The starting design was a 126-residue nanobody (VHH), modelled with all three CDR loops resting against the helices of an HTH DNA binding domain protein. All structures and binding effects described here came from computer prediction, and none was measured in a laboratory.

Target sequence: MTELTYYADIADTLDHIGLIVREYRRGRRLSLRAAADECGVSATSLIRIESGEQSPTVGAVISLLRWMDGGAS

Starting nanobody: QVQLQESGGGLVAAGGSLRLSCAASGNTALIVRTGWYRQAPGKERELVASIRLAGVTDYADSVKGRFTISRDNAKNTVYLAMASLKPEDTAVYYCAARTLFLALRGYPDEEESFYWGQGTQVTVSS

The predicted pose of the binder on its target:
């Protein structure tokens, strides 16, 4: 069985991180400001990440994923 | 954690059509791949169709041109439209969803990398 689908699935997430964050934030019914306070990414960066204007730094990706994982529980 | 609920299975005459639905609940924002697998009696479970987060679809050769997978993000639902059904399409159809964290785990056995629905029976009479 070929296992390369995992890398493509992970890359899809990174490529669409702004949409994922927006959908998670909206599902939580959070404003951009409230989400920024929760995840530790500045509100300015979060706005740009969600819009696709800015690719997040690795640090921002880590913060966002931890936030969405913790929020899932 | 993601829960999957299939519906739309049943008995249909050869040449007929069915549409399967898979409604996802839970932490659905992290789903990166959803697919349909099927298992006929005495056979191994096989991929029928899948759709990636990016929208890329993949189909088993045996169903190309007859089945269409699609996704409605607003409803967190994935569909399998099945047309020109044949008796060999008879199987239990399972919805499967992979999340980002399951993909990161990188299980050697691909079946371990999915959350699974309970399955829905499709029976195609000749």

Numbering runs sequentially along each chain, without an antibody scheme. In CDR1, A29 lay against target Y24, V32 against target D9, and R33 against target T5 and D9, with a salt bridge to the latter. In CDR2, R52 formed a salt bridge and A54 a backbone hydrogen bond with target D12, while L53 covered target D12 and I20.

In CDR3, R98 hydrogen-bonded to target T5, leaned on target Y6 and paired with target D9. L100 met target I10 and T13, F101 met target D69, and L104 met target I10. Binder S113 and the backbone of binder Y107 both hydrogen-bonded to target Y6. Every replacement below was made in the binder, on the running best, which at first was this design.

L104K+S113I scored far below the starting design and had no reliable placement on the target. Lysine put a charge where leucine had touched the hydrophobic target I10, and isoleucine removed the serine hydroxyl next to target Y6. Either replacement could have caused the drop.

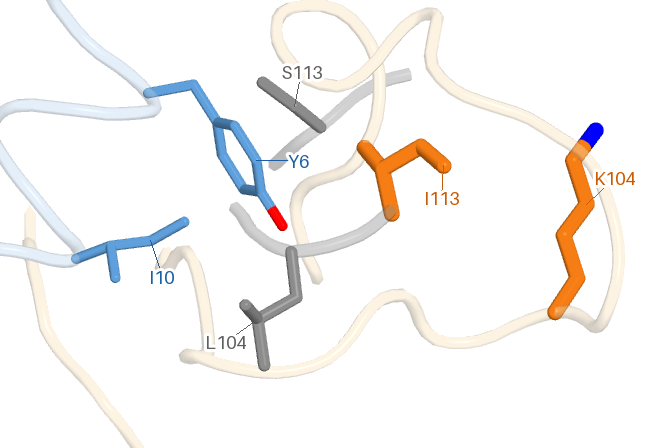
L104K+S113I beside target Y6 and I10, with old side chains in gray, new ones in orange and target residues in blue. Throughout, dashed lines are the polar contacts of just the one model drawn; the text follows the consensus of the predictions, so the two can differ.

A54S scored about level with the running best and was not kept. The backbone hydrogen bond from this CDR2 position to target D12 gave way to glancing contact with target D12 and H16, which suggested that the bond was dispensable.

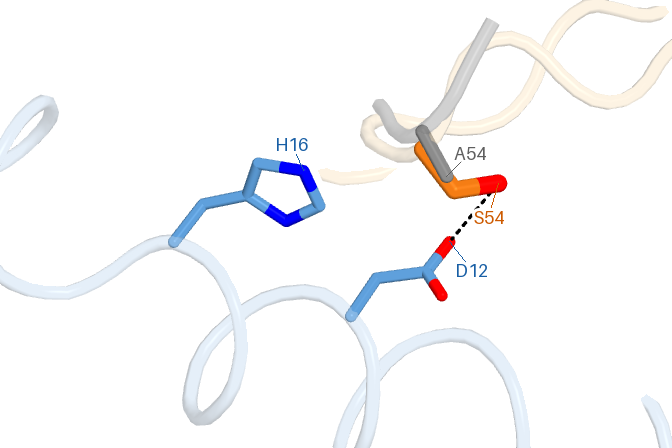
A54S with target D12 and H16.

For G106T, the predicted effect was roughly neutral, and glycine stayed. It had grazed target Y6, whereas threonine made no lasting contact. Elsewhere, binder F101 reached target L65, binder A103 met target Y6, and binder R105 formed a salt bridge with target D69. The backbone of binder Y107 lost its hydrogen bond to target Y6, so gains and losses may have cancelled.

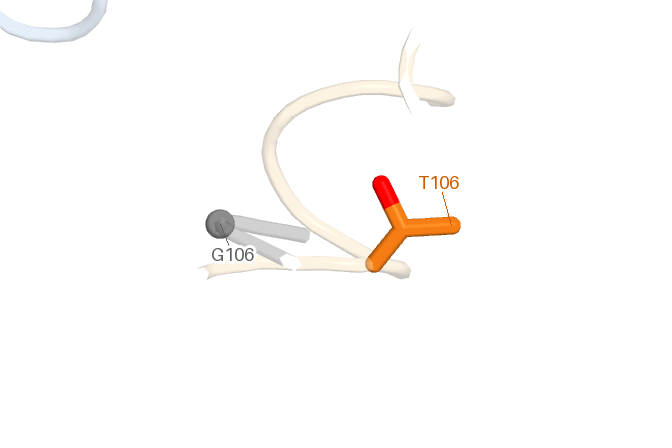
G106T, with the old binder laid onto the new pose.

A54S+L100I scored above the starting design and became the running best. S54 again only brushed target D12 and H16. In CDR3, isoleucine kept the leucine's contact with target T13 but exchanged target I10 for I20, and the neighbouring binder F101 gained target L65. Since A54S alone had been neutral, the gain probably came from L100I. Isoleucine branches closer to the backbone, a shape that may have suited this largely hydrophobic patch.

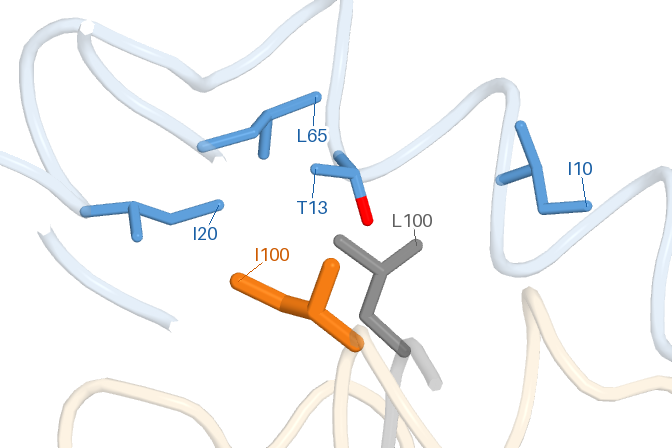
L100I among target I10, T13, I20 and L65.

The predicted effect of F101L+E110D was strongly negative. The F101 ring had spread over target L65, M68 and D69, while binder E110 had only skimmed target T5 and Y6. Losing the broad aromatic surface was a plausible cause, but no dependable pose emerged, and the shorter acid at 110 could not be excluded.

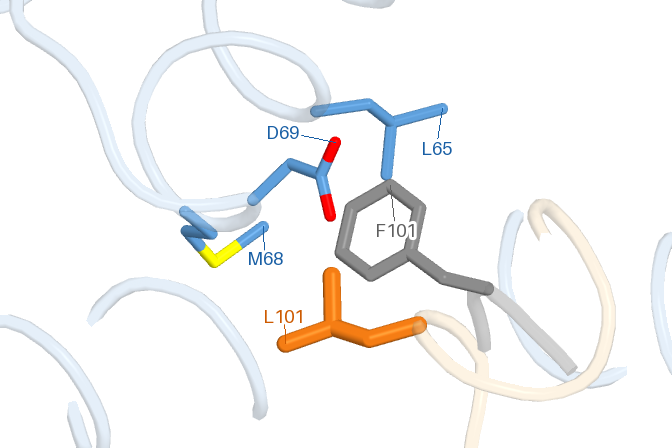
F101L with target L65, M68 and D69.

With L104M+S113M, the design fell far below the running best, and its position on the target was uncertain. Methionine kept position 104 hydrophobic but was more flexible than the leucine that had rested on target I10. At 113, it put a long side chain in place of a small hydrogen-bonding partner for target Y6. The two effects could not be separated.

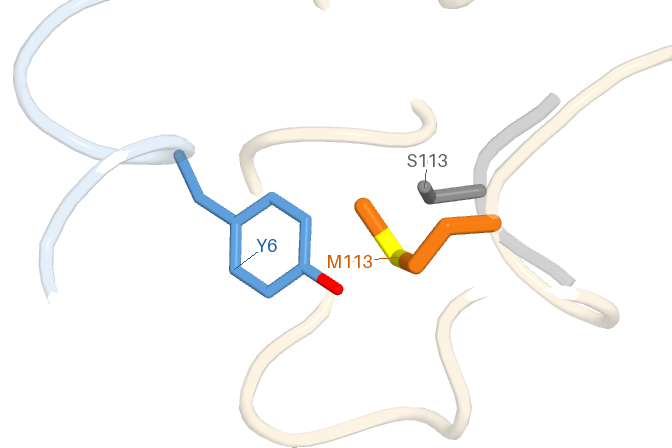
S113M next to target Y6.

R52L+I100L had a large negative predicted effect. L52 still touched target D12 but could not form the salt bridge, and L100 met target T13 and L65 instead of T13 and I20. Binder S54 gained a hydrogen bond to target D12 and contact with target H16, but binder L53 lost both of those residues and binder V32 left target D9. Undoing L100I probably explained part of the drop, and the missing charge pair may have added to it.

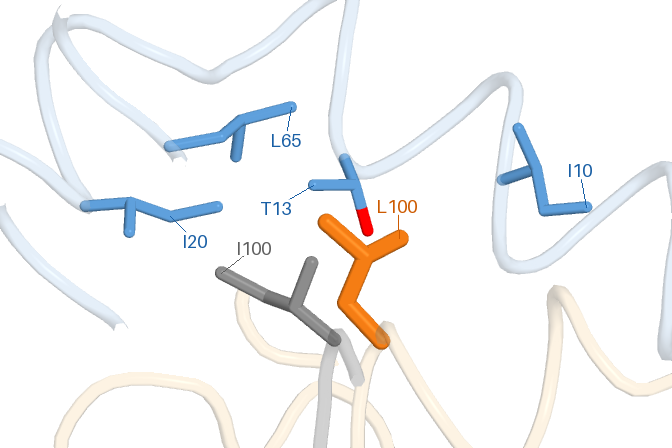
I100L with target I10, T13, I20 and L65.

The predicted effect of Y107D was positive, and it joined A54S+L100I in the running best. This CDR3 residue hydrogen-bonded to target Y6 through its backbone both before and after, so that bond did not need the aromatic ring. The contacts did not explain the gain. A small, charged side chain may simply have suited the loop's shape or its exposure to water.

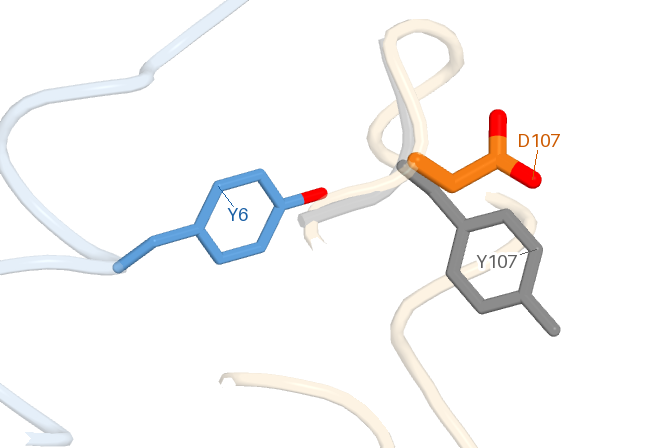
Y107D beside target Y6.

D107Y+E110D scored far below the new running best and gave no trustworthy pose. It restored tyrosine at the backbone contact with target Y6 and shortened binder E110, which by then lay against target T2. The reversal gave up the preceding gain, but the size of the drop suggested that E110D also carried a cost, perhaps because aspartate has the same charge with less reach.

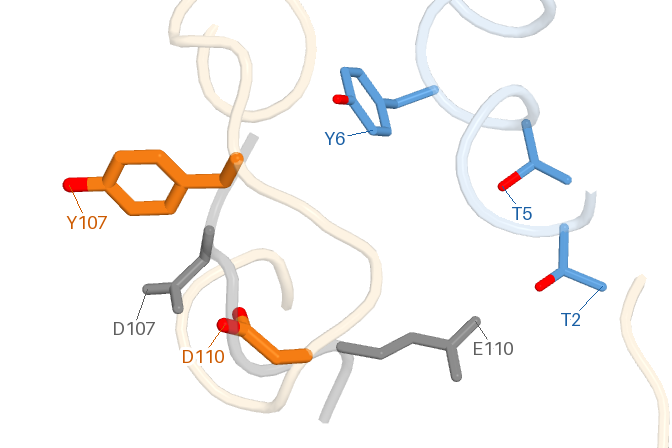
D107Y+E110D with target T2, T5 and Y6.

For S113A+F114L, the predicted effect was strongly negative. Alanine still touched target Y6 but lacked the serine's hydrogen bond, and position 114 had no stable target contact with either side chain. Binder R33 and R98 lost their contacts with target T5, and binder L53 came off target D12. New contacts from binder S54 to target D12 and binder I100 to target I10 did not compensate. The missing hydroxyl or altered support for CDR3 could have been responsible.

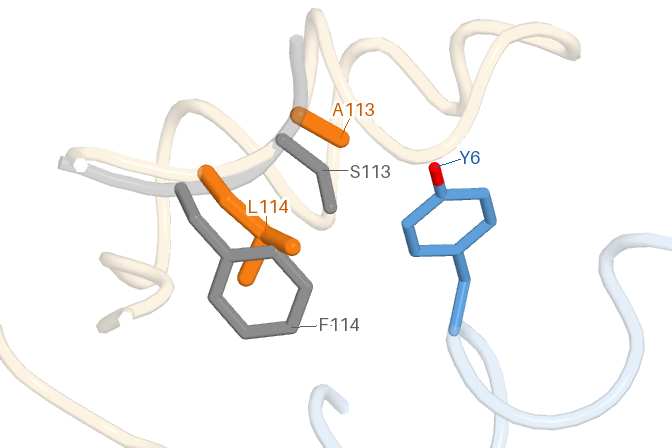
S113A+F114L with target Y6.

L53W+S113V came in far below the running best, with no well-defined binding position. L53 had fitted against target D12, H16 and I20, where tryptophan may have been too bulky. Valine also could not reproduce the serine's side-chain hydrogen bonding near target Y6, so the cause remained ambiguous.

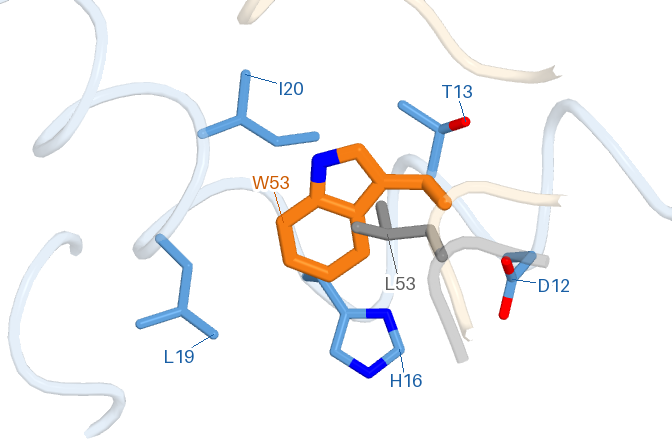
L53W with target D12, T13, H16, L19 and I20.

R52Y+A103F also scored far below the running best, and the complex could not be modelled with confidence. Tyrosine removed the positive charge that had paired with target D12. Phenylalanine added a large ring where alanine had sat just within reach of target Y6, D9 and I10, possibly crowding that helix.

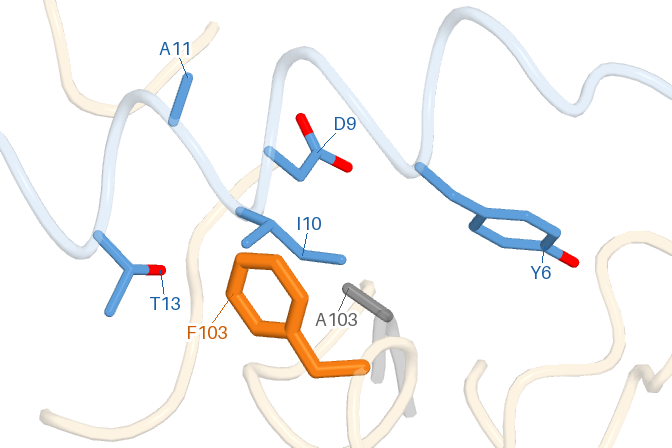
A103F near target Y6, D9, I10, A11 and T13, with the variant laid onto the earlier design's pose.

A29W+R98G had a strongly negative predicted effect and left the pose unresolved. The small A29 had lain against target E23 and Y24, perhaps with little room for tryptophan. Glycine at 98 removed a side chain that had served three target residues, hydrogen-bonding to T5, leaning on Y6 and forming a salt bridge with D9. It may also have loosened the base of CDR3.

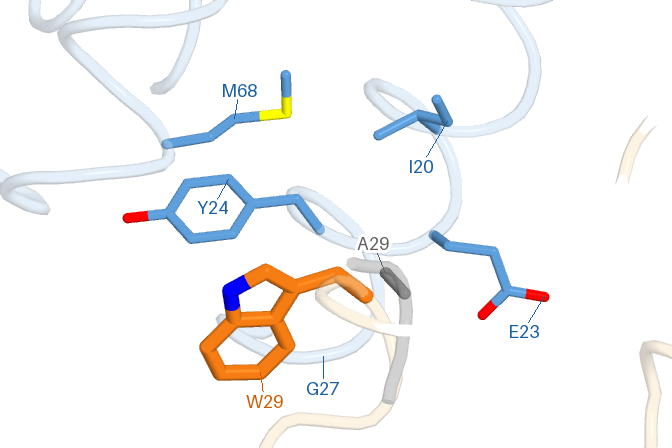
A29W with target I20, E23, Y24, G27 and M68.

E112R left the prediction essentially unchanged and was not carried forward. Neither glutamate nor arginine at this CDR3 position held a contact with the target, which probably explained why even a charge reversal was tolerated right beside binder S113.

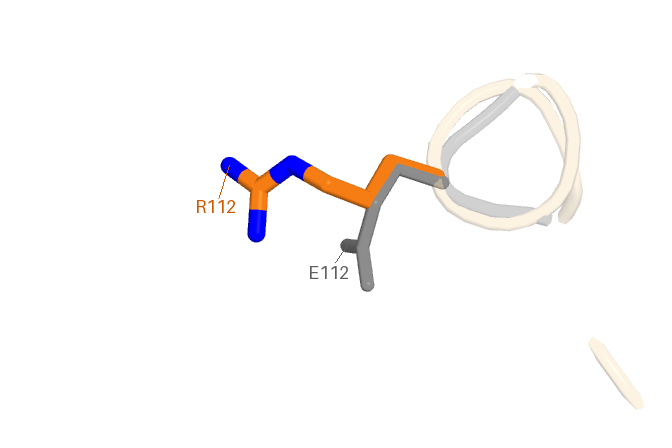
E112R, with no target residue close enough to be drawn.

The D107M+P108Y design scored far below the running best. Methionine rested on target Y6 without the backbone hydrogen bond, and position 108 made no consistent target contact before or after. Binder R98 and S113 stopped packing against target Y6, and binder I100 left target I20. In exchange, binder I100 and A103 met target I10, and binder N27 hydrogen-bonded to the backbone of target M68. Proline restricts the backbone, so its removal may have reshaped the loop, though neither replacement was tested alone.

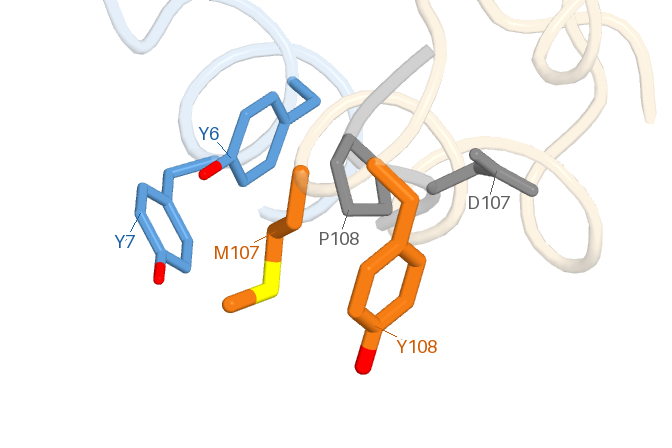
D107M+P108Y near target Y6 and Y7, with the old binder laid onto the new pose.

With V32Y+R98V, the predicted effect was large and negative, and no credible arrangement of the complex was found. Both original residues had contacted target D9. Tyrosine added bulk beside that acid, while valine at 98 could supply neither the salt bridge to it nor the arginine's hydrogen bond to target T5. Crowding, lost polar contacts or both may have mattered.

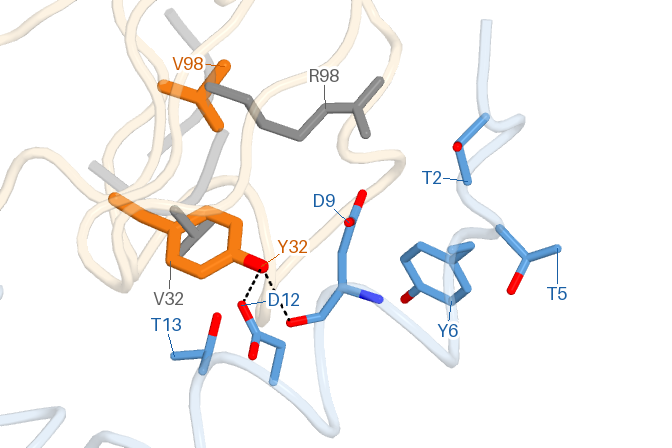
V32Y+R98V with target T2, T5, Y6, D9, D12 and T13.

A103P on its own scored far below the running best. Alanine had made only faint contact with target Y6, D9 and I10. Proline held none, and the nanobody adopted a different pose. Its ring limits backbone angles and removes an amide hydrogen, so the damage probably came through the shape of CDR3.

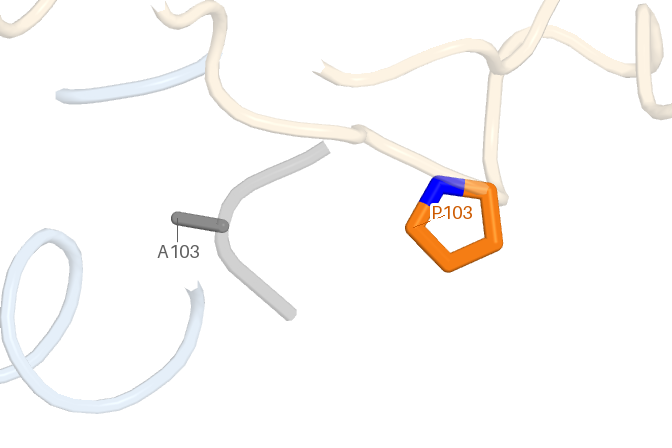
A103P, with the old binder laid onto the new pose.

The predicted effect of R52H+E110Y was strongly negative, and the nanobody's placement became unreliable. Histidine is shorter than arginine and mostly uncharged at neutral pH, making it a poor substitute in the salt bridge with target D12. Tyrosine replaced the acid that had touched target T2, and either change may have contributed.

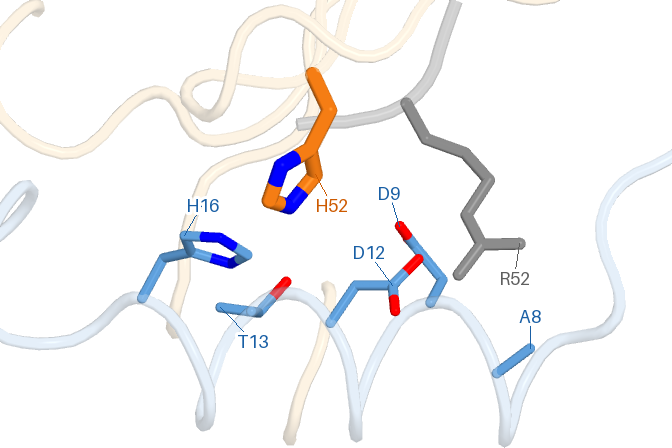
R52H with target A8, D9, D12, T13 and H16.

I100N put the design far below the running best, without a convincing pose. Isoleucine had nestled against target T13 and I20. Asparagine is similar in size but polar, so this single replacement suggested that the site called for a hydrophobic side chain.

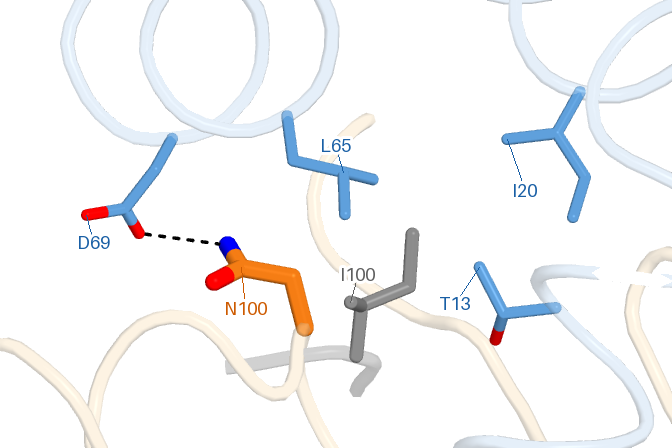
I100N with target T13, I20, L65 and D69.

The best design overall was A54S+L100I+Y107D. It scored far above the start, and its interface was predicted with moderate confidence.

Final nanobody: QVQLQESGGGLVAAGGSLRLSCAASGNTALIVRTGWYRQAPGKERELVASIRLSGVTDYADSVKGRFTISRDNAKNTVYLAMASLKPEDTAVYYCAARTIFLALRGDPDEEESFYWGQGTQVTVSS

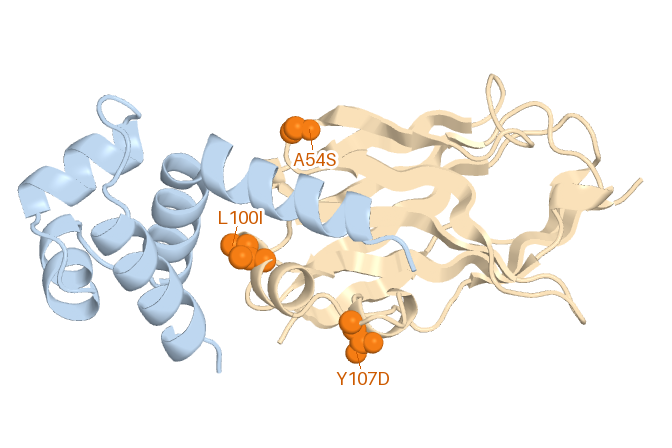
The whole final complex, with the target in pale blue, the binder in pale orange and the side chains that differ from the start as orange spheres.

For this target, the predictions favored a binder that paired the acids on one helix and covered the hydrophobic surface beside them. Binder R33 and R98 paired with target D9, and binder R52 with target D12. Binder L53, I100, F101 and L104 supplied nonpolar contact across target I10, I20, L65 and M68. The clearest preference was at binder position 100, where isoleucine did better than leucine and far better than asparagine. Target Y6 was held by hydrogen bonds from the small binder S113 and from the backbone of binder residue 107, where aspartate was favored over tyrosine.

The predictions argued directly against proline at binder position 103 and asparagine at 100. Every design that replaced binder R52, R98, E110 or S113 also scored far below its running best, as did those with large aromatics at binder positions 29, 32, 53 or 103. Each of these carried a second replacement, so they gave grounds for caution without isolating a cause. The tolerated replacements, A54S, G106T and E112R, all placed side chains where they had little or no contact with the target.